Side-chain swaps in an antibody Fv against a bacterial DUF4258 protein

The target is a bacterial DUF4258 domain-containing protein: MTTQFTGMKIFSTTLARDREAMGDNITRWIHDNQQLEIVDKIVTQSSDKEFHCLTITLFYRERPRP

The starting Fv, numbered sequentially along each chain: VH: EVQLVESGGGLVQPGGSLRLSCAASGFSFSYYTMNWVRQAPGKGLEWVSWITSRGSESYYADSVKGRFTISRDNAKNSLSLQMNSLRDEDTAVYYCARNVIGYSAPGFDVWGQGTTVTVSS VL: DIQMTQSPSSVSASVGDRVTITCRASQGSDLLLAWYQQKPGKAPKFLIYAASNLASGVPSRFSGSGSGTDFTLTISSLQPEDFATYYCLQLYNDYDTFGGGTKVEIK

Structure prediction before any mutation:
Amino acid sequence: MTTQFTGMKIFSTTLARDREAMGDNITRWIHDNQQLEIVDKIVTQSSDKEFHCLTITLFYRERPRP
Amino acid sequence: EVQLVESGGGLVQPGGSLRLSCAASGFSFSYYTMNWVRQAPGKGLEWVSWITSRGSESYYADSVKGRFTISRDNAKNSLSLQMNSLRDEDTAVYYCARNVIGYSAPGFDVWGQGTTVTVSS
Amino acid sequence: DIQMTQSPSSVSASVGDRVTITCRASQGSDLLLAWYQQKPGKAPKFLIYAASNLASGVPSRFSGSGSGTDFTLTISSLQPEDFATYYCLQLYNDYDTFGGGTKVEIK
Repeated sequence: MTTQFTGMKIFSTTLARDREAMGDNITRWIHDNQQLEIVDKIVTQSSDKEFHCLTITLFYRERPRP
Repeated sequence: EVQLVESGGGLVQPGGSLRLSCAASGFSFSYYTMNWVRQAPGKGLEWVSWITSRGSESYYADSVKGRFTISRDNAKNSLSLQMNSLRDEDTAVYYCARNVIGYSAPGFDVWGQGTTVTVSS
Repeated sequence: DIQMTQSPSSVSASVGDRVTITCRASQGSDLLLAWYQQKPGKAPKFLIYAASNLASGVPSRFSGSGSGTDFTLTISSLQPEDFATYYCLQLYNDYDTFGGGTKVEIK
């Protein structure tokens, strides 16, 4: 990690039908937390025949004060 | 308070139609996959249908395919179930239910109190 | 299609008893199993997610276990408010399946 961060937020879903909601919830979380700067992301996916897990981890820090 | 409130139930003859509504309040409705679940008198729960958060995709139990249509209006915070060609076996209490989001553990975490549909001659 | 077989269909028990309810899936993966409690005239209440995790506000006397095709809900010491019907739910990408229910009654 070359970018400093102070926290992370993890979003995860197991069912494909929930991925549409997951994307919108991530966008809302970012909008609701504008005091945070998103400095990196990790997207991980695991799959078997029945389930497709998707995880998005956002790494953040406090925005610099003006 | 997070709430779901169903309405539109009633008495209808076989072959008839009804449209159920579910009003959502206290949460961001457009961010959730939604479901209909029914329970016939004295019987267990039966999942009926789900619809994705933007309404792009939906699925139905085999028992209702081709007769029932799930829809949502995110501007009005409402979920609907159009029920056509009703049969005696469709008699039930109908619940709307919200999917859990943000966990690797899906389930229906918020339910309405239900609305009763009776299909009888 | 996956069938969920829940047993027993009913159980008579006294306050303080240990009650065990089982669900068996006819096939498939197991990690998306939930448990619900329903009292007469009321909507179901979310108890357990992912087979073994308590939902928010659920008393610790409830526990869930199991994997593969066999799952168990246990009430370690039955309380008066626990007399209800209990359902398992298996979720898949396309459809969801409830078990037939288990009614827990006063002996």

All structures and binding effects here are computed, not measured.

The first mutant is heavy-chain T33Y/N99L/P106N. T33 hydrogen-bonds to target D18 and the R17 backbone, N99 also bonds to target D18, and P106 rests against target L15. Binding-wise, the mutant is predicted to be impaired. It has no reliable docked position, so losing the polar partners of D18 is only a possible cause. The starting Fv remains the working design.

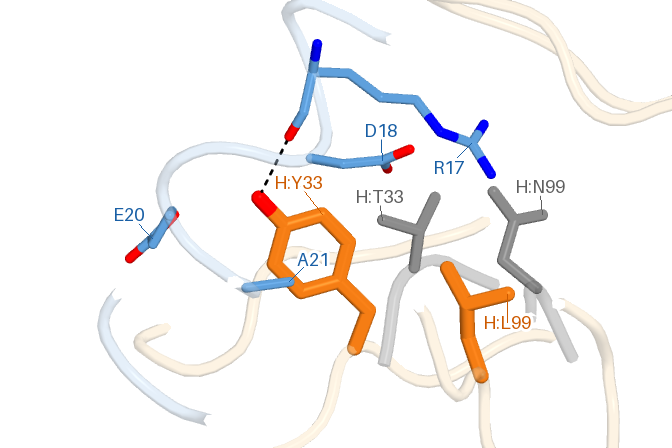
Heavy-chain T33Y/N99L with target R17, D18, E20 and A21, showing old side chains in gray, new ones in orange and target residues in blue. The close-ups each come from a single predicted structure, whose polar contacts are dashed; the text follows the consensus of the predictions, so the two can differ.

Heavy-chain N99E/S104A changes N99, which bonds to target D18, and S104, whose backbone bonds to target T14. Predicted affinity goes up. E99 forms a salt bridge with target R17 and lies against D18, while A104 keeps the backbone bond. The bridge may outweigh repulsion from D18, though neither swap is tested alone. Both enter the working design.

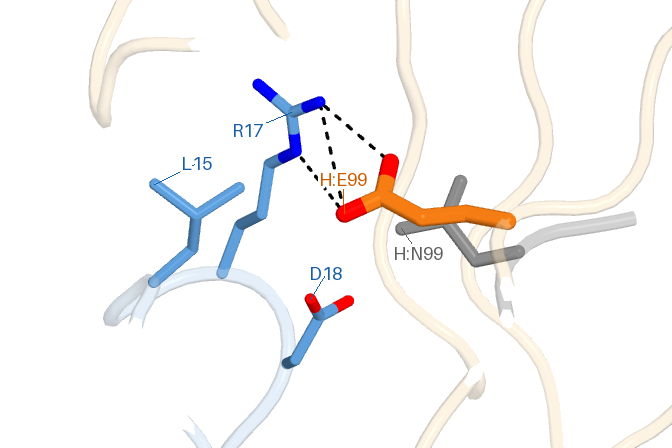
Heavy-chain N99E with target L15, R17 and D18.

Light-chain L91D puts an acid in place of a leucine that contacts target L15. With this swap, the Fv is expected to bind about as strongly. D91 still meets L15, and both it and light-chain D94 form salt bridges with target R17. However, light-chain L32 leaves target T14 and L15, and light-chain Y92 loses its backbone bond to R17. Gains and losses may cancel, and L91 stays.

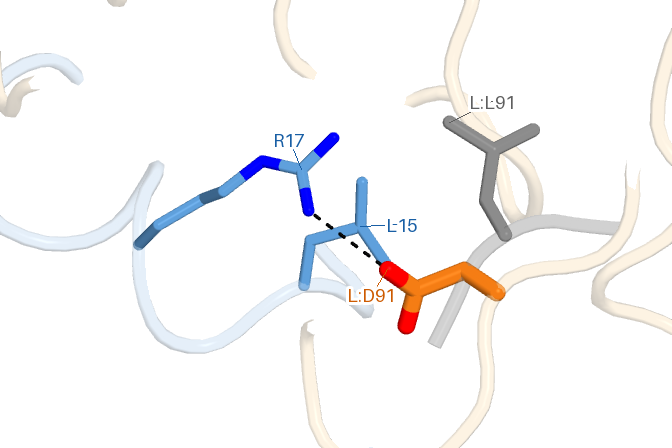
Light-chain L91D with target L15 and R17.

Heavy-chain E99I/Y103F replaces the glutamate paired with target R17 and a tyrosine that grazes target S12. As a result, much predicted affinity is lost. No dependable bound arrangement emerges. Removing the salt bridge is a plausible cause, but its effect cannot be separated from that of Y103F. The working design stands.

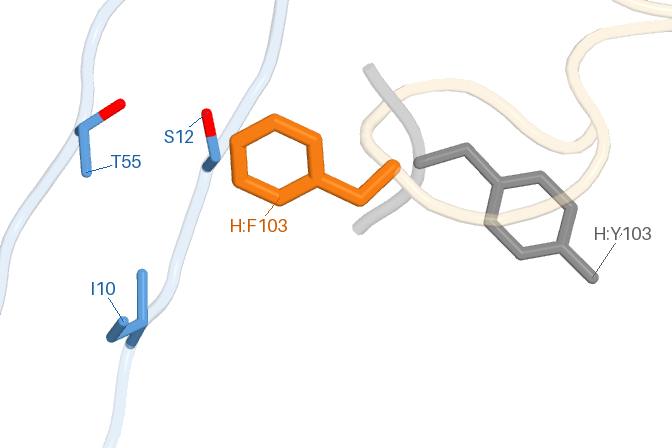
Heavy-chain Y103F with target I10, S12 and T55.

Heavy-chain R54Y comes with light-chain L32V/D96W. R54 contacts target E20 and pairs with D24, L32 lies against target T14, L15 and F51, and D96 pairs with target R17. Modelled binding is severely impaired. The mutant cannot be placed with confidence, but trading charged partners for bulky aromatics probably suits this charged helix poorly. None of the swaps is kept.

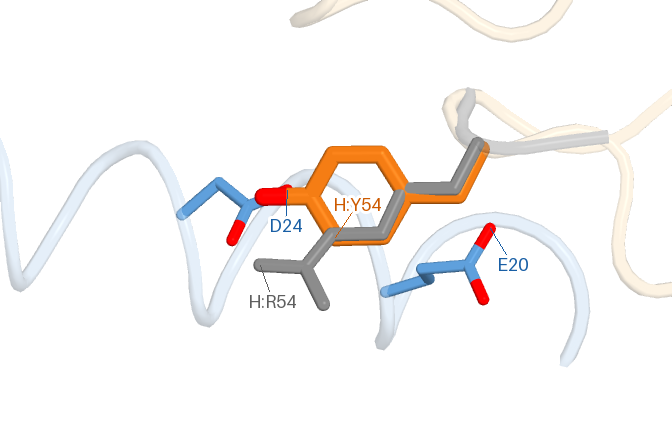
Heavy-chain R54Y with target E20 and D24, the mutant laid onto the earlier design's pose.

Light-chain Y92G removes a ring that leans on target F51, at a position whose backbone bonds to target R17. Predicted affinity stays about the same. Glycine preserves the backbone bond, and light-chain D30 now meets the like-charged target D48. The ring appears dispensable, but the working design is left as it is.

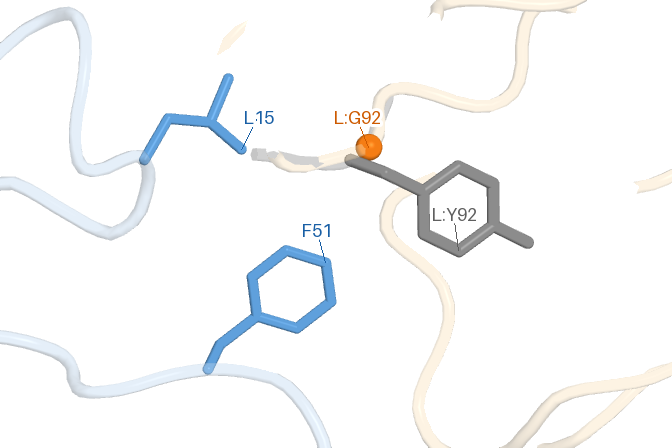
Light-chain Y92G with target L15 and F51.

The next mutant joins heavy-chain Y32P to light-chain S29N. Y32 only brushes target A21, and S29 sits against target F51. Edited this way, the Fv is expected to bind less strongly. N29 keeps the F51 contact, while P32 makes no lasting contact. The contacts explain little, though proline may distort the loop holding heavy-chain Y31 and T33. Both swaps are dropped.

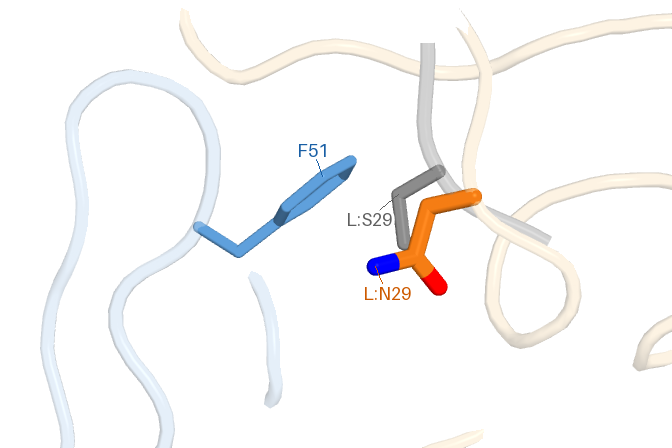
Light-chain S29N with target F51.

In light-chain D30S/L91F/Y92G, the outgoing D30 has no stable contact, L91 touches target L15, and Y92 meets target R17 and F51. Affinity toward the target is gained in the prediction. F91 rests on L15, S30 skims target D48 and F51, and G92 makes only glancing contacts. Light-chain N93 settles against F51 but loses its bond to the target A16 backbone. Since Y92G alone is neutral, the gain probably involves the other swaps, perhaps through fuller cover of L15 or less negative charge near D48. All three join the working design.

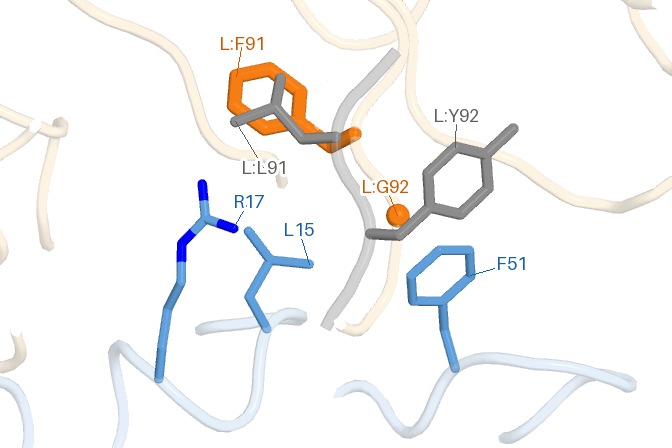
Light-chain L91F/Y92G with target L15, R17 and F51.

Heavy-chain Y31S/S53V/E99K alters three residues facing the target helix. Y31 lies along target D24, N25 and R28, S53 bonds to target E20 and A21, and E99 pairs with target R17. In binding terms, the mutant is predicted to be greatly impaired. Its placement is uncertain, but lysine could repel R17, and serine would cover much less of the helix than tyrosine. The mutant is set aside.

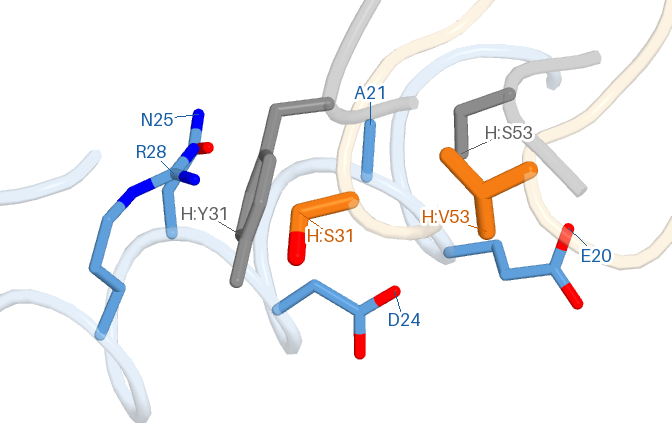
Heavy-chain Y31S/S53V with target E20, A21, D24, N25 and R28.

Heavy-chain F29I changes a residue with no persistent target contact. Computed affinity rises. I29 makes no such contact either, and heavy-chain S28 loses its hydrogen bond to target R28. The contacts do not explain the gain, which might come from packing within the loop. F29I is carried into the working design.

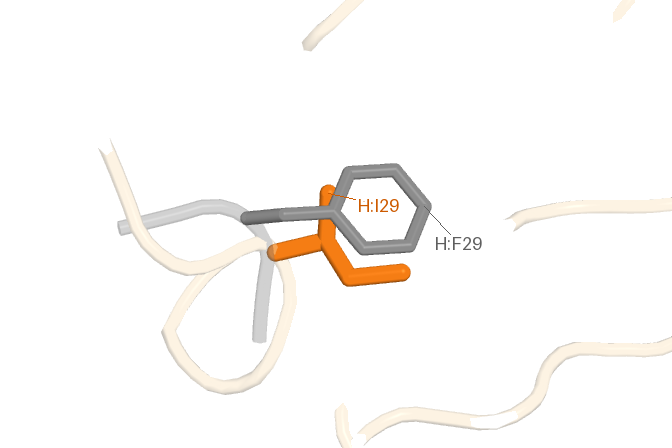
Heavy-chain F29I, with no target residue close enough to draw.

Heavy-chain T33Y/T52K is combined with light-chain D96E. Both threonines touch target R17, with T33 also bonding to target D18 and T52 to target E20, while D96 forms a salt bridge with R17. With these swaps, the Fv is predicted to bind far less strongly. E96 keeps the bridge. Y33 bonds to the target backbone at R17 and A21 but gives up D18, K52 touches E20 without bonding, and heavy-chain Y31 loses target N25. The larger side chains probably disrupt a closely fitted polar network. The working design is unchanged.

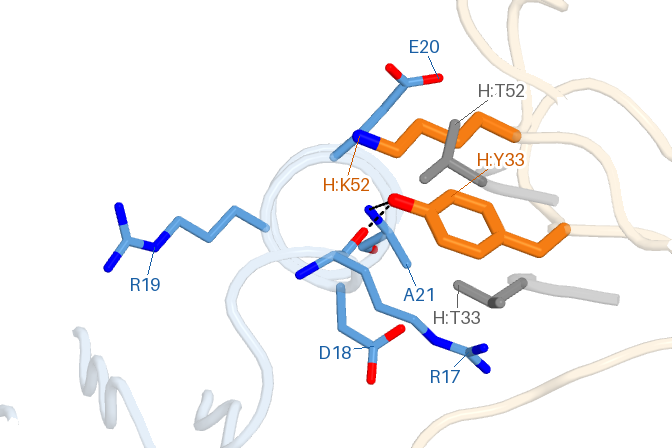
Heavy-chain T33Y/T52K with target R17, D18, R19, E20 and A21.

Next is heavy-chain S56E/Y103G/A104R. S56 hydrogen-bonds to target E20, Y103 has no consistent contact, and A104 sits against target S12 while its backbone bonds to T14. As a result of the swaps, predicted affinity is lost. E56 brings its negative charge up against E20, R104 loses hold of the target, and G103 just reaches S12. Repulsion and the missing backbone bonds are both plausible causes. No swap is retained.

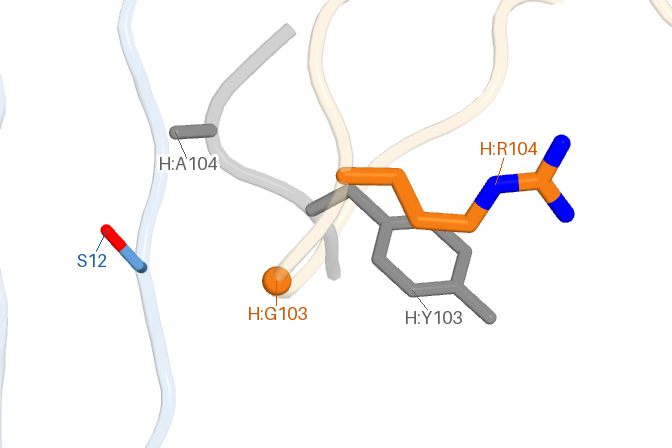
Heavy-chain Y103G/A104R with target S12, the old binder laid onto the new pose.

Heavy-chain G102A adds a methyl group to a residue that grazes target S12. Predicted binding is essentially unchanged. A102 makes no regular target contact, so the methyl seems to be tolerated without contributing. The working design keeps G102.

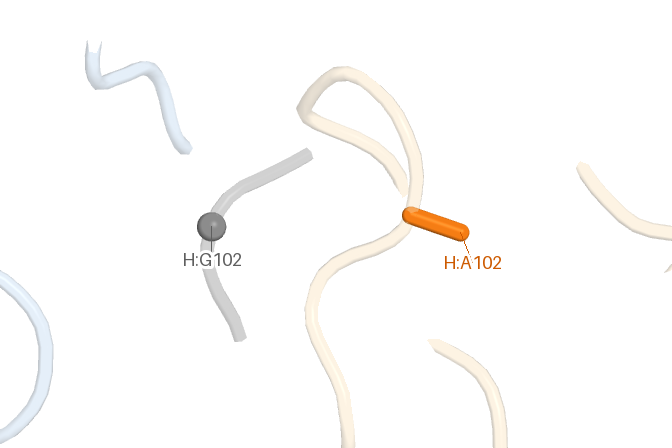
Heavy-chain G102A, the old binder laid onto the new pose, with no target residue close enough to draw.

Heavy-chain W50Y/T52H changes two residues that press against target R17, with T52 also bonding to target E20. Predicted affinity goes down. Both new rings still meet R17, but the E20 bond is gone, as it is with lysine at this position. That loss may matter, as may the smaller ring of Y50. Neither swap is kept.

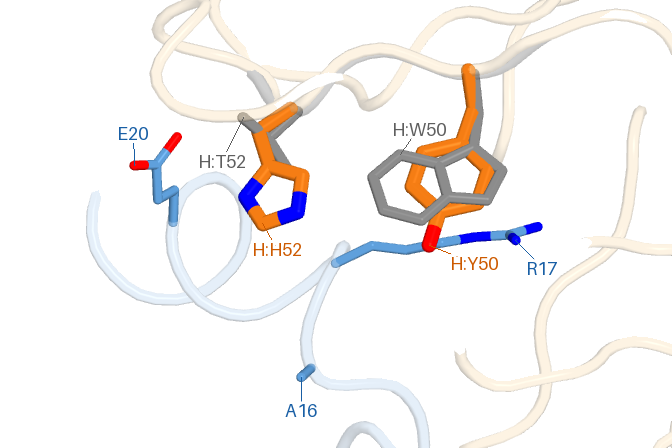
Heavy-chain W50Y/T52H with target A16, R17 and E20.

In heavy-chain S53Y/G102S/A104L, the outgoing S53 bonds to the target A21 backbone, G102 brushes target S12, and A104 meets target S12 and T14. So edited, the Fv is expected to bind less strongly. Y53 bonds to target D24 and the E20 backbone, but heavy-chain T52 and R54 lose their hold on E20. S102 has no lasting contact, and L104 keeps only part of the bonding to T14 and leaves S12. The added bulk may displace more useful contacts than it creates. The working design stands.

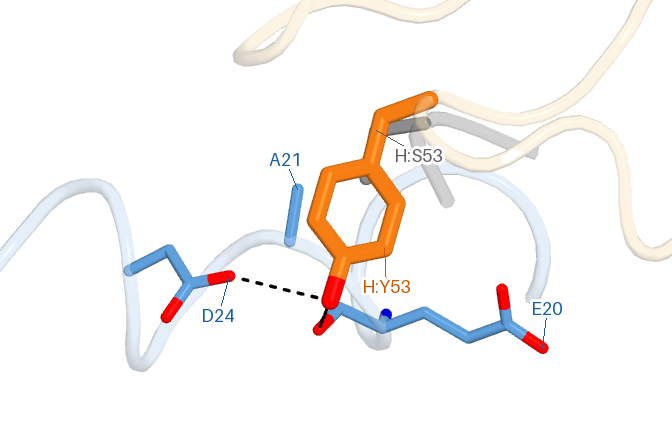
Heavy-chain S53Y with target E20, A21 and D24.

The best design overall carries heavy-chain F29I/N99E/S104A and light-chain D30S/L91F/Y92G. It is predicted to bind far better than the start, with moderate confidence in the modelled interface.

Its sequence: VH: EVQLVESGGGLVQPGGSLRLSCAASGFSISYYTMNWVRQAPGKGLEWVSWITSRGSESYYADSVKGRFTISRDNAKNSLSLQMNSLRDEDTAVYYCAREVIGYAAPGFDVWGQGTTVTVSS VL: DIQMTQSPSSVSASVGDRVTITCRASQGSSLLLAWYQQKPGKAPKFLIYAASNLASGVPSRFSGSGSGTDFTLTISSLQPEDFATYYCLQFGNDYDTFGGGTKVEIK

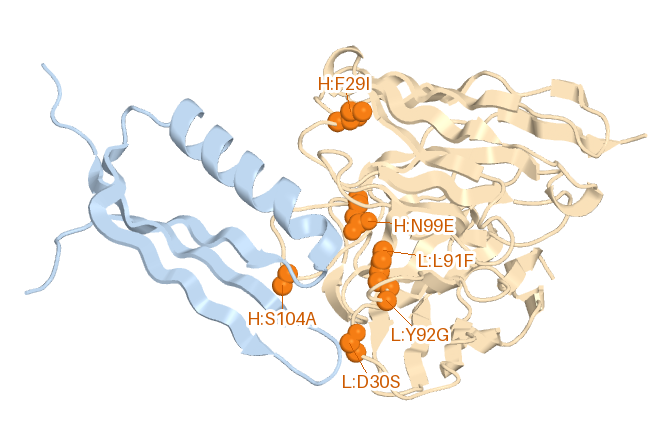
The whole final complex, with the target in pale blue, the binder in pale orange and side chains that differ from the start as orange spheres.

The predictions favor a binder that surrounds target R17, with acids at heavy-chain 99 and light-chain 96 and the broad ring of heavy-chain W50 alongside. Around target D18, E20 and A21, they favor small hydroxyl side chains at heavy-chain 33, 52, 53 and 56. Farther along the helix, heavy-chain R54 pairs with target D24, and heavy-chain Y31 covers target D24, N25 and R28.

The target's L15 and F51 appear to suit largely nonpolar cover, with light-chain L32 touching both and light-chain F91 and heavy-chain P106 on L15. A small residue at heavy-chain 104 lets the backbone bond to target T14. Light-chain 92 needs no ring, and isoleucine is favored over phenylalanine at heavy-chain 29 without any direct contact.

The predictions disfavor hydrophobic or positive residues at heavy-chain 99, bulk at heavy-chain 33, 52, 53 or 104, an acid at heavy-chain 56, proline at heavy-chain 32, and aromatics in place of the salt-bridging residues. These cautions all come from combined swaps, so the share of each position remains an inference.